# Tuning a minibinder against a bacterial four-helix bundle protein

An arginine near the end of one helix stood out at this site, with acidic and nonpolar binder side chains gathered around it. It belonged to a bacterial four helix bundle protein, the target of a 77-residue helical minibinder.

Target sequence: MASFRELKVWQLGTELAIDVYGATRSFPNDERFGLISQMRRAAVSIPSNIAEGHGRNSTPEMIRFCGYALGSVAELETQITISQGLGFGNSNELTSVLEKCDTTSRMLHGLIRSNRGRDNHNSGSANE

Starting binder: DKEEVIEELKDFIKALLKILKPLKKVALKDKDLEVRGYYLALRNVGYAAEDILHDVADEDDRDEIEEWIEKEEEESQ

Computed backbone of the complex, before any changes:
Amino acid sequence: MASFRELKVWQLGTELAIDVYGATRSFPNDERFGLISQMRRAAVSIPSNIAEGHGRNSTPEMIRFCGYALGSVAELETQITISQGLGFGNSNELTSVLEKCDTTSRMLHGLIRSNRGRDNHNSGSANE
Amino acid sequence: DKEEVIEELKDFIKALLKILKPLKKVALKDKDLEVRGYYLALRNVGYAAEDILHDVADEDDRDEIEEWIEKEEEESQ
């Protein structure tokens, strides 16, 4: 019933993606098709997977797509770590994005945990 | 008994979050891959403890447990 737009983790993931576009704007132009493109793709995948999991209206699918979103968070965290090691971008902006990645990961874990309980309940007629 | 396990898990989670908050500040700014790796591993231990707390609790109490987890995590930020 509720739209994915009402999910706090989707809202945070969308903000995270916007922040990544901002943080990568100052990266070397040589990275336009390298780290810039890869980081923006990973960042956009996070809220996209959350929305898709929600839209499938299926608890197992929600868990699965939240798992995909967690994978994209880990990919983005790695890319930011690499960017920091290369001295790209603004250090404070990249740290702020990492903090948002940490919060997003925590919220995704909470959502998966909540859905596991609901999944057991929804399949209660078939379970032990 | 189950109520004792729940209280012990809550105490453990509180203690862990107290450690994770300052460690995160160092780990996210530090380019040392070992420190960042240790932070991420401890964070995963926290997730596992929260999962166990949720699963051990009676089904009727799970909403309250989730609210408690969220409050503790927000207070540790």

That arginine was the target's Arg113, which lay with Arg106 and Arg116 at the basic end of the site. Further along came the target's acidic Glu77, Glu99 and Asp102, and its uncharged Thr81, Gln84, Thr95 and Leu98. Below, residues numbered 77 or higher are the target's, and lower numbers are the binder's.

All structures and binding outcomes here were computer predictions, not measurements. Each candidate was built on the running best and compared with it.

## 1. p.Glu50Ala

With p.Glu50Ala in helix 2, predicted binding was unchanged. Glu50 had formed a salt bridge with the target's Arg113, whereas alanine only rested against it. That bridge seemed dispensable, perhaps because other acidic residues also reached Arg113. The starting design remained the running best.

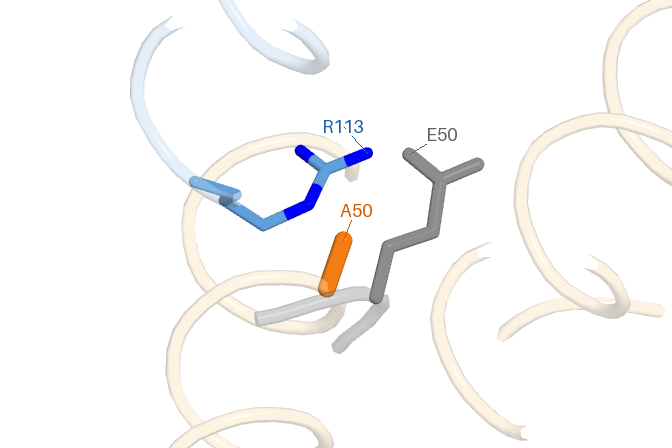
The binder's p.Glu50Ala beside Arg113, with the old side chain gray, the new one orange and target residues blue. Throughout, dashed lines are the polar contacts of just the one model drawn; the discussion ignores those that don't recur across predictions.

## 2. p.Lys29Tyr and p.Glu66Asn

Together, p.Lys29Tyr in helix 1 and p.Glu66Asn in helix 3 were predicted to improve binding. Lys29 had only grazed the target's Thr95, while tyrosine packed against it and hydrogen-bonded to Glu99. Asn66 exchanged a salt bridge with Arg113 for a hydrogen bond.

Elsewhere, Lys31 settled against Ser91, and the Asp51–Arg113 and Glu73–Arg106 bridges disappeared. Tyrosine's ring and hydroxyl offered a plausible explanation, but neither change was tested alone. Both were carried forward.

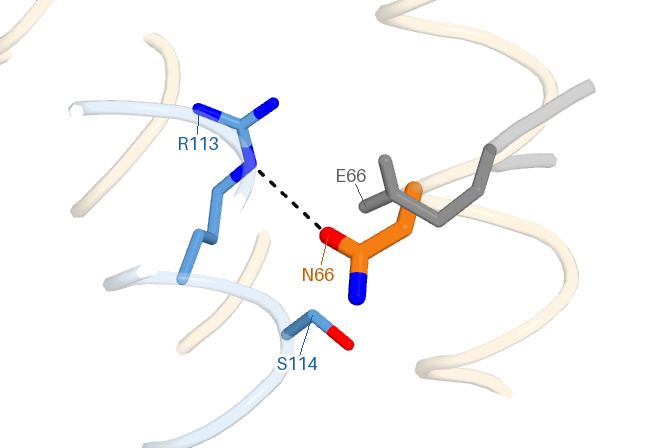
The p.Glu66Asn change beside target Arg113 and Ser114.

## 3. p.Glu73Trp

Placing p.Glu73Trp in helix 3 left predicted affinity about the same. The indole lay against the target's Arg106, as glutamate had, and Glu70 gained salt bridges to Arg106 and Arg113. These brought no net benefit, so Glu73 stayed.

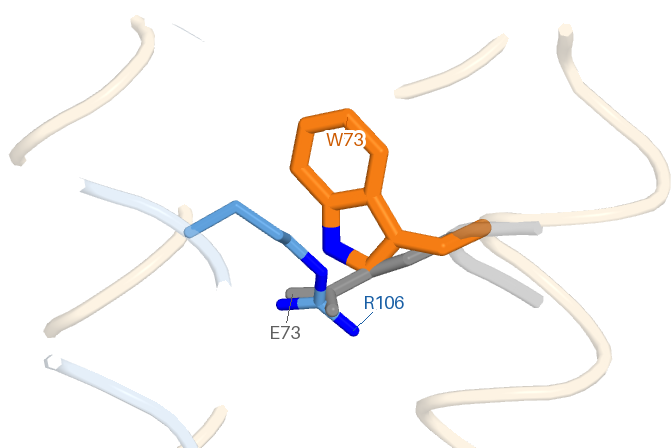
The p.Glu73Trp change next to target Arg106.

## 4. p.His54Gln

The helix 2 change p.His54Gln was computed to be neutral. Histidine had leaned on the target's Arg113 and Arg116. Glutamine kept the Arg113 packing and hydrogen-bonded to that residue's backbone, but the Tyr47–Ser105 and Asn66–Arg113 hydrogen bonds were lost. Gains and losses may have cancelled, and the change was dropped.

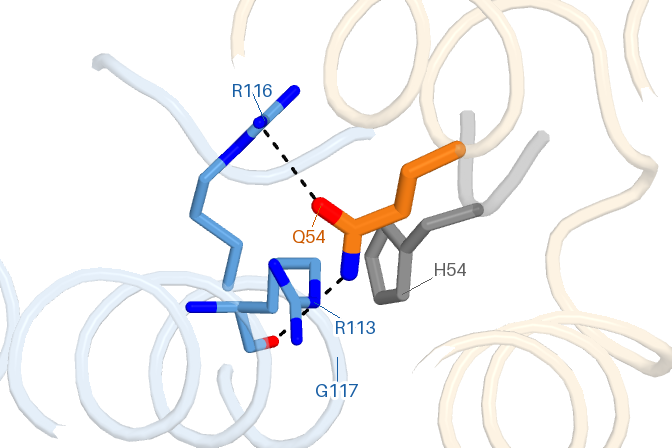
The p.His54Gln change with target Arg113, Arg116 and Gly117.

## 5. p.Glu73Tyr

With p.Glu73Tyr in helix 3, predicted affinity was higher. Tyrosine packed on the target's Arg106, like the glutamate before it, while new salt bridges joined Glu50 to Arg106 and Glu70 to Arg113.

Aromatic rings pair well with arginine's flat, charged end, but tryptophan had not helped, so a ring alone was not enough. The smaller tyrosine may have better positioned Arg106 for Glu50. This became the running best.

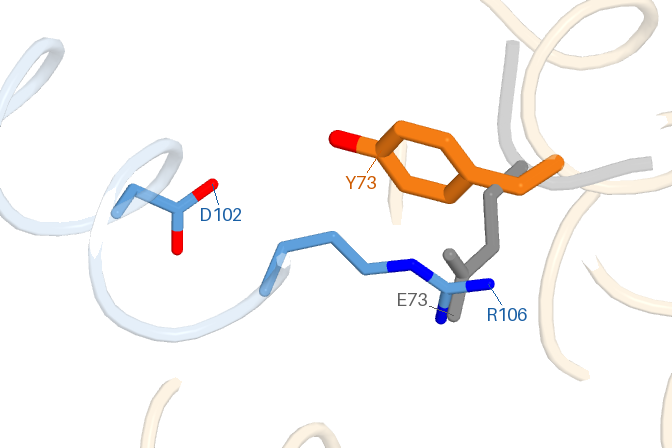
The p.Glu73Tyr change near target Asp102 and Arg106.

## 6. p.Asp51Glu

Predicted binding held steady with p.Asp51Glu in helix 2. Aspartate had hydrogen-bonded to the target's His109 and formed a salt bridge with Arg116. The longer glutamate kept the bridge and traded the hydrogen bond for packing on Arg116, apparently an even exchange. Asp51 was retained.

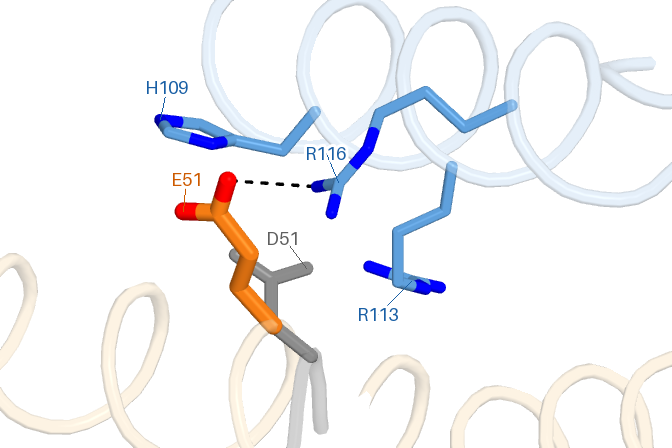
The p.Asp51Glu change among target His109, Arg113 and Arg116.

## 7. p.Asp55Leu

The change p.Asp55Leu, in helix 2, was predicted to impair binding. Aspartate's salt bridge with the target's Arg116 gave way to a leucine that hardly reached it, and new Tyr47 packing on Ser105 did not compensate. This basic edge probably preferred an opposite charge to a hydrocarbon. Asp55 stayed.

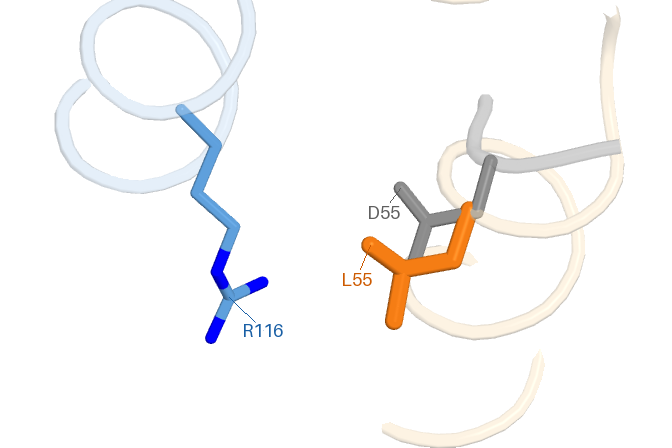
The p.Asp55Leu change beside target Arg116.

## 8. p.Lys24Glu and p.Arg36Leu

Combining p.Lys24Glu in helix 1 with p.Arg36Leu in helix 2 made predicted affinity far lower. Lys24 had formed salt bridges with the target's Glu99 and Asp102, whereas glutamate put a negative charge near Asp102. Arg36 had hydrogen-bonded to Thr81 and Gln84 and packed on Thr81; leucine touched Leu98 instead. Leu28 also gained contact with Thr95.

Charge repulsion and lost hydrogen bonds were both likely costs, though their shares could not be separated. The pair was discarded.

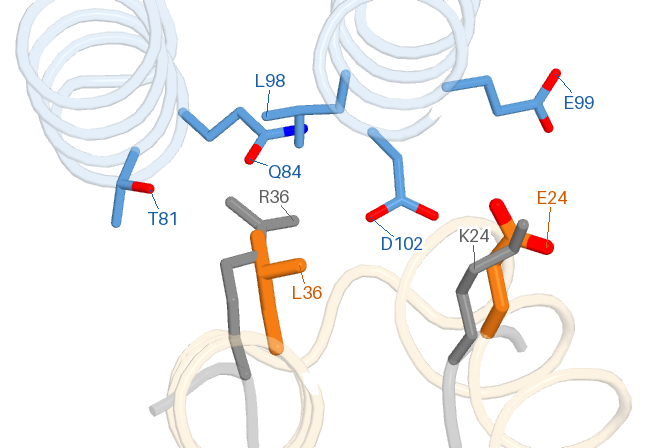
The p.Arg36Leu and p.Lys24Glu changes with target Thr81, Gln84, Leu98, Glu99 and Asp102.

## 9. p.Asp60Gln

In helix 3, p.Asp60Gln made no real difference to predicted binding. Neither side chain kept a stable contact with the target, which probably explained why the charge mattered so little. The running best stood.

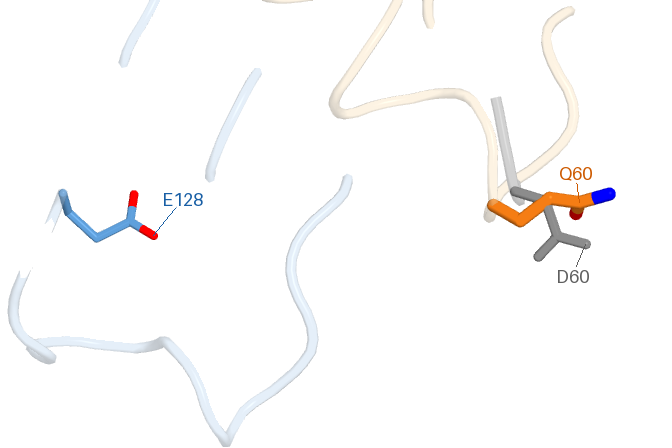
The p.Asp60Gln change, shown with target Glu128.

## 10. p.Lys24Ser and p.Tyr29Leu

The helix 1 pair p.Lys24Ser and p.Tyr29Leu was predicted to diminish binding sharply. Serine lost lysine's bridges to the target's Glu99 and Asp102, only brushing the latter. Leucine scarcely met Thr95, where tyrosine had packed. The Leu28–Thr95 backbone hydrogen bond and Lys31–Ser91 packing also vanished.

Both candidates lacking Lys24 had now fared badly, suggesting that its charge mattered, although each carried another change. Neither change was kept.

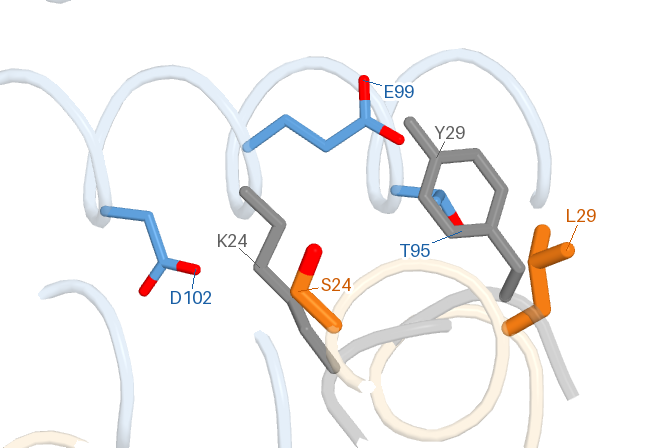
The p.Lys24Ser and p.Tyr29Leu changes facing target Thr95, Glu99 and Asp102.

## 11. p.Arg36Ser and p.Glu50Lys

Predicted binding was greatly reduced by p.Arg36Ser with p.Glu50Lys, both in helix 2. The short serine lost arginine's hold on the target's Thr81 and Gln84. Lysine gave up glutamate's bridges to Arg106 and Arg113 and barely reached the latter. Asn66 and Glu70 also let go of Arg113, although Asp51 and His54 gained bonds to it and Tyr47 packed on Ser105.

Alanine had been tolerated at position 50, but that was before Glu50 reached Arg106, and it added no positive charge. Either change could therefore have been costly, and both were discarded.

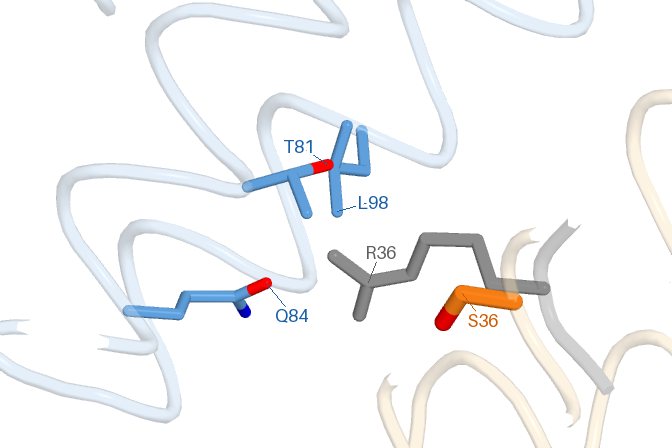
The p.Arg36Ser change with target Thr81, Gln84 and Leu98.

## 12. p.Leu40Val

Shortening a helix 2 side chain with p.Leu40Val left predicted affinity level. Leucine had only skimmed the target's Glu77, and valine made no lasting contact, so there was apparently little to lose. Leu40 remained.

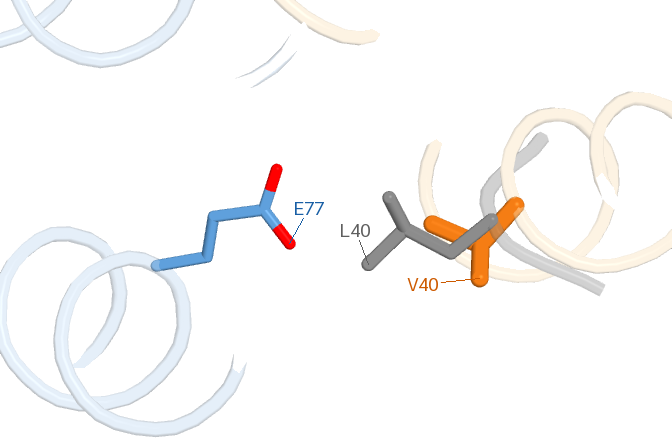
The p.Leu40Val change near target Glu77.

## 13. p.His54Lys

With p.His54Lys in helix 2, predicted binding was essentially unchanged. Lysine preserved histidine's packing on the target's Arg113 and added a hydrogen bond to its backbone, but brought a like charge close to Arg116. Together with the glutamine result, this suggested a tolerant position. His54 stayed.

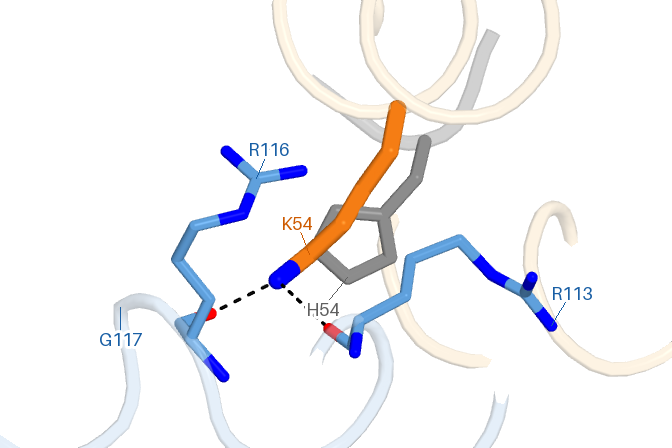
The p.His54Lys change with target Arg113, Arg116 and Gly117.

## 14. p.Lys31Ile

In the loop between helices 1 and 2, p.Lys31Ile was computed to be favorable. Lysine had rested on the target's Ser91 without a salt bridge, while isoleucine packed on Gln84. A compact, branched hydrocarbon may have suited this uncharged patch better than a flexible cation. The change joined the running best.

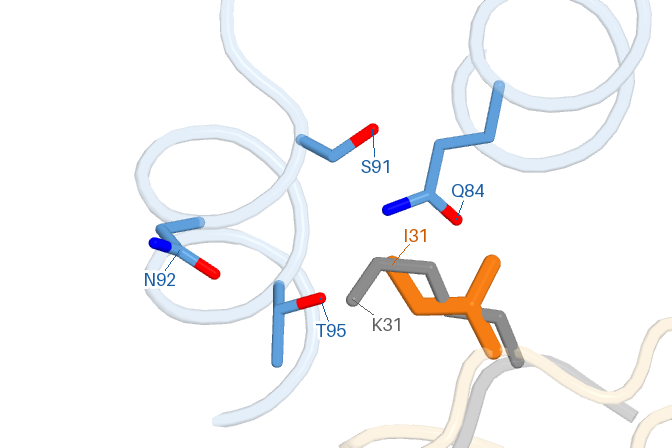
The p.Lys31Ile change among target Gln84, Ser91, Asn92 and Thr95.

## 15. p.Leu28Phe

The helix 1 change p.Leu28Phe was predicted to boost binding. Phenylalanine kept leucine's backbone hydrogen bond to the target's Thr95 and its packing on Leu98, and extended over Glu99 and Asp102. Nearby, Leu33 came to rest on Thr81 and Arg36 on Leu98. The broader ring probably filled this region more snugly, and it was carried forward.

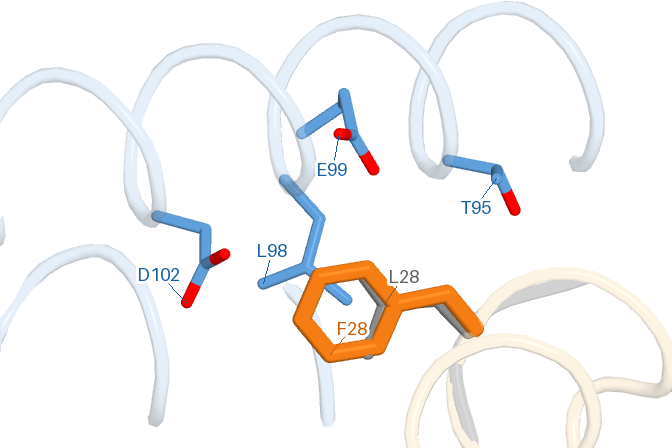
The p.Leu28Phe change against target Thr95, Leu98, Glu99 and Asp102.

## 16. p.Asp51Asn

Predicted affinity barely moved with p.Asp51Asn in helix 2. Aspartate's salt bridge to the target's Arg116 became glancing contacts with Arg113 and Arg116, while Tyr29 gained packing on Glu99. The charge seemed expendable, perhaps because Asp55 also served Arg116. The change was not adopted.

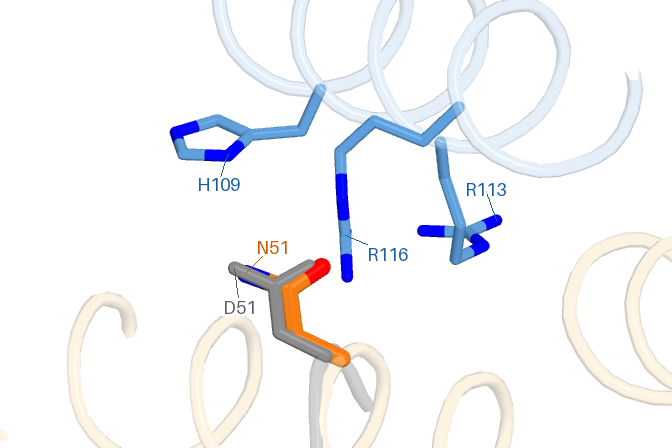
The p.Asp51Asn change beside target His109, Arg113 and Arg116.

## What this target wants from a binder

The overall best was candidate 15, carrying p.Leu28Phe, p.Lys29Tyr, p.Lys31Ile, p.Glu66Asn and p.Glu73Tyr. Its interface was modelled with confidence, and its predicted binding was far better than the starting design's.

Final binder: DKEEVIEELKDFIKALLKILKPLKKVAFYDIDLEVRGYYLALRNVGYAAEDILHDVADEDDRDEINEWIEKEYEESQ

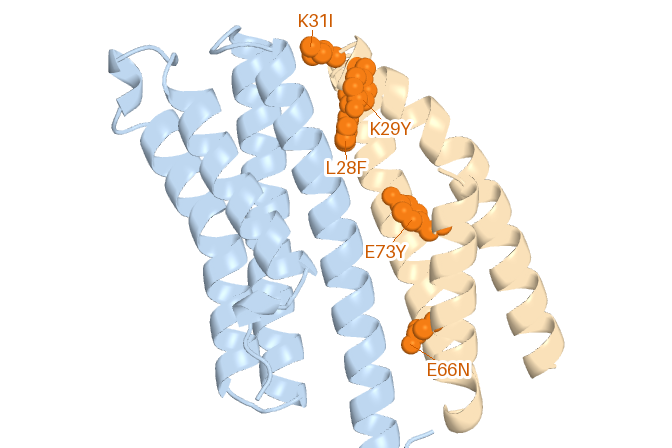
The final complex, with the target pale blue, the binder pale orange and side chains that differ from the start as orange spheres.

Around the target's Gln84, Thr95 and Leu98, the predictions favored close packing from Phe28 and Ile31, and probably Tyr29. They also favored keeping long, basic side chains: Lys24 for Glu99 and Asp102, and Arg36 for Thr81 and Gln84, though both were tested only in paired changes.

In the middle, Tyr39 hydrogen-bonded to Asp102, Arg43 bridged Glu77 and Asp102, and Tyr47 engaged Ser105, Arg106 and His109. None was varied, so their importance was inferred from contacts alone.

At the basic end, the predictions favored Tyr73 against Arg106 and an acidic Asp55 opposite Arg116, with Glu50, Asn66, Ile69 and Glu70 surrounding Arg113. Positions 40, 51, 54 and 60 tolerated the changes tried. The predictions argued against leucine at 55 and, less cleanly, against shortening Lys24 or Arg36 and reversing the charge at 24 or 50.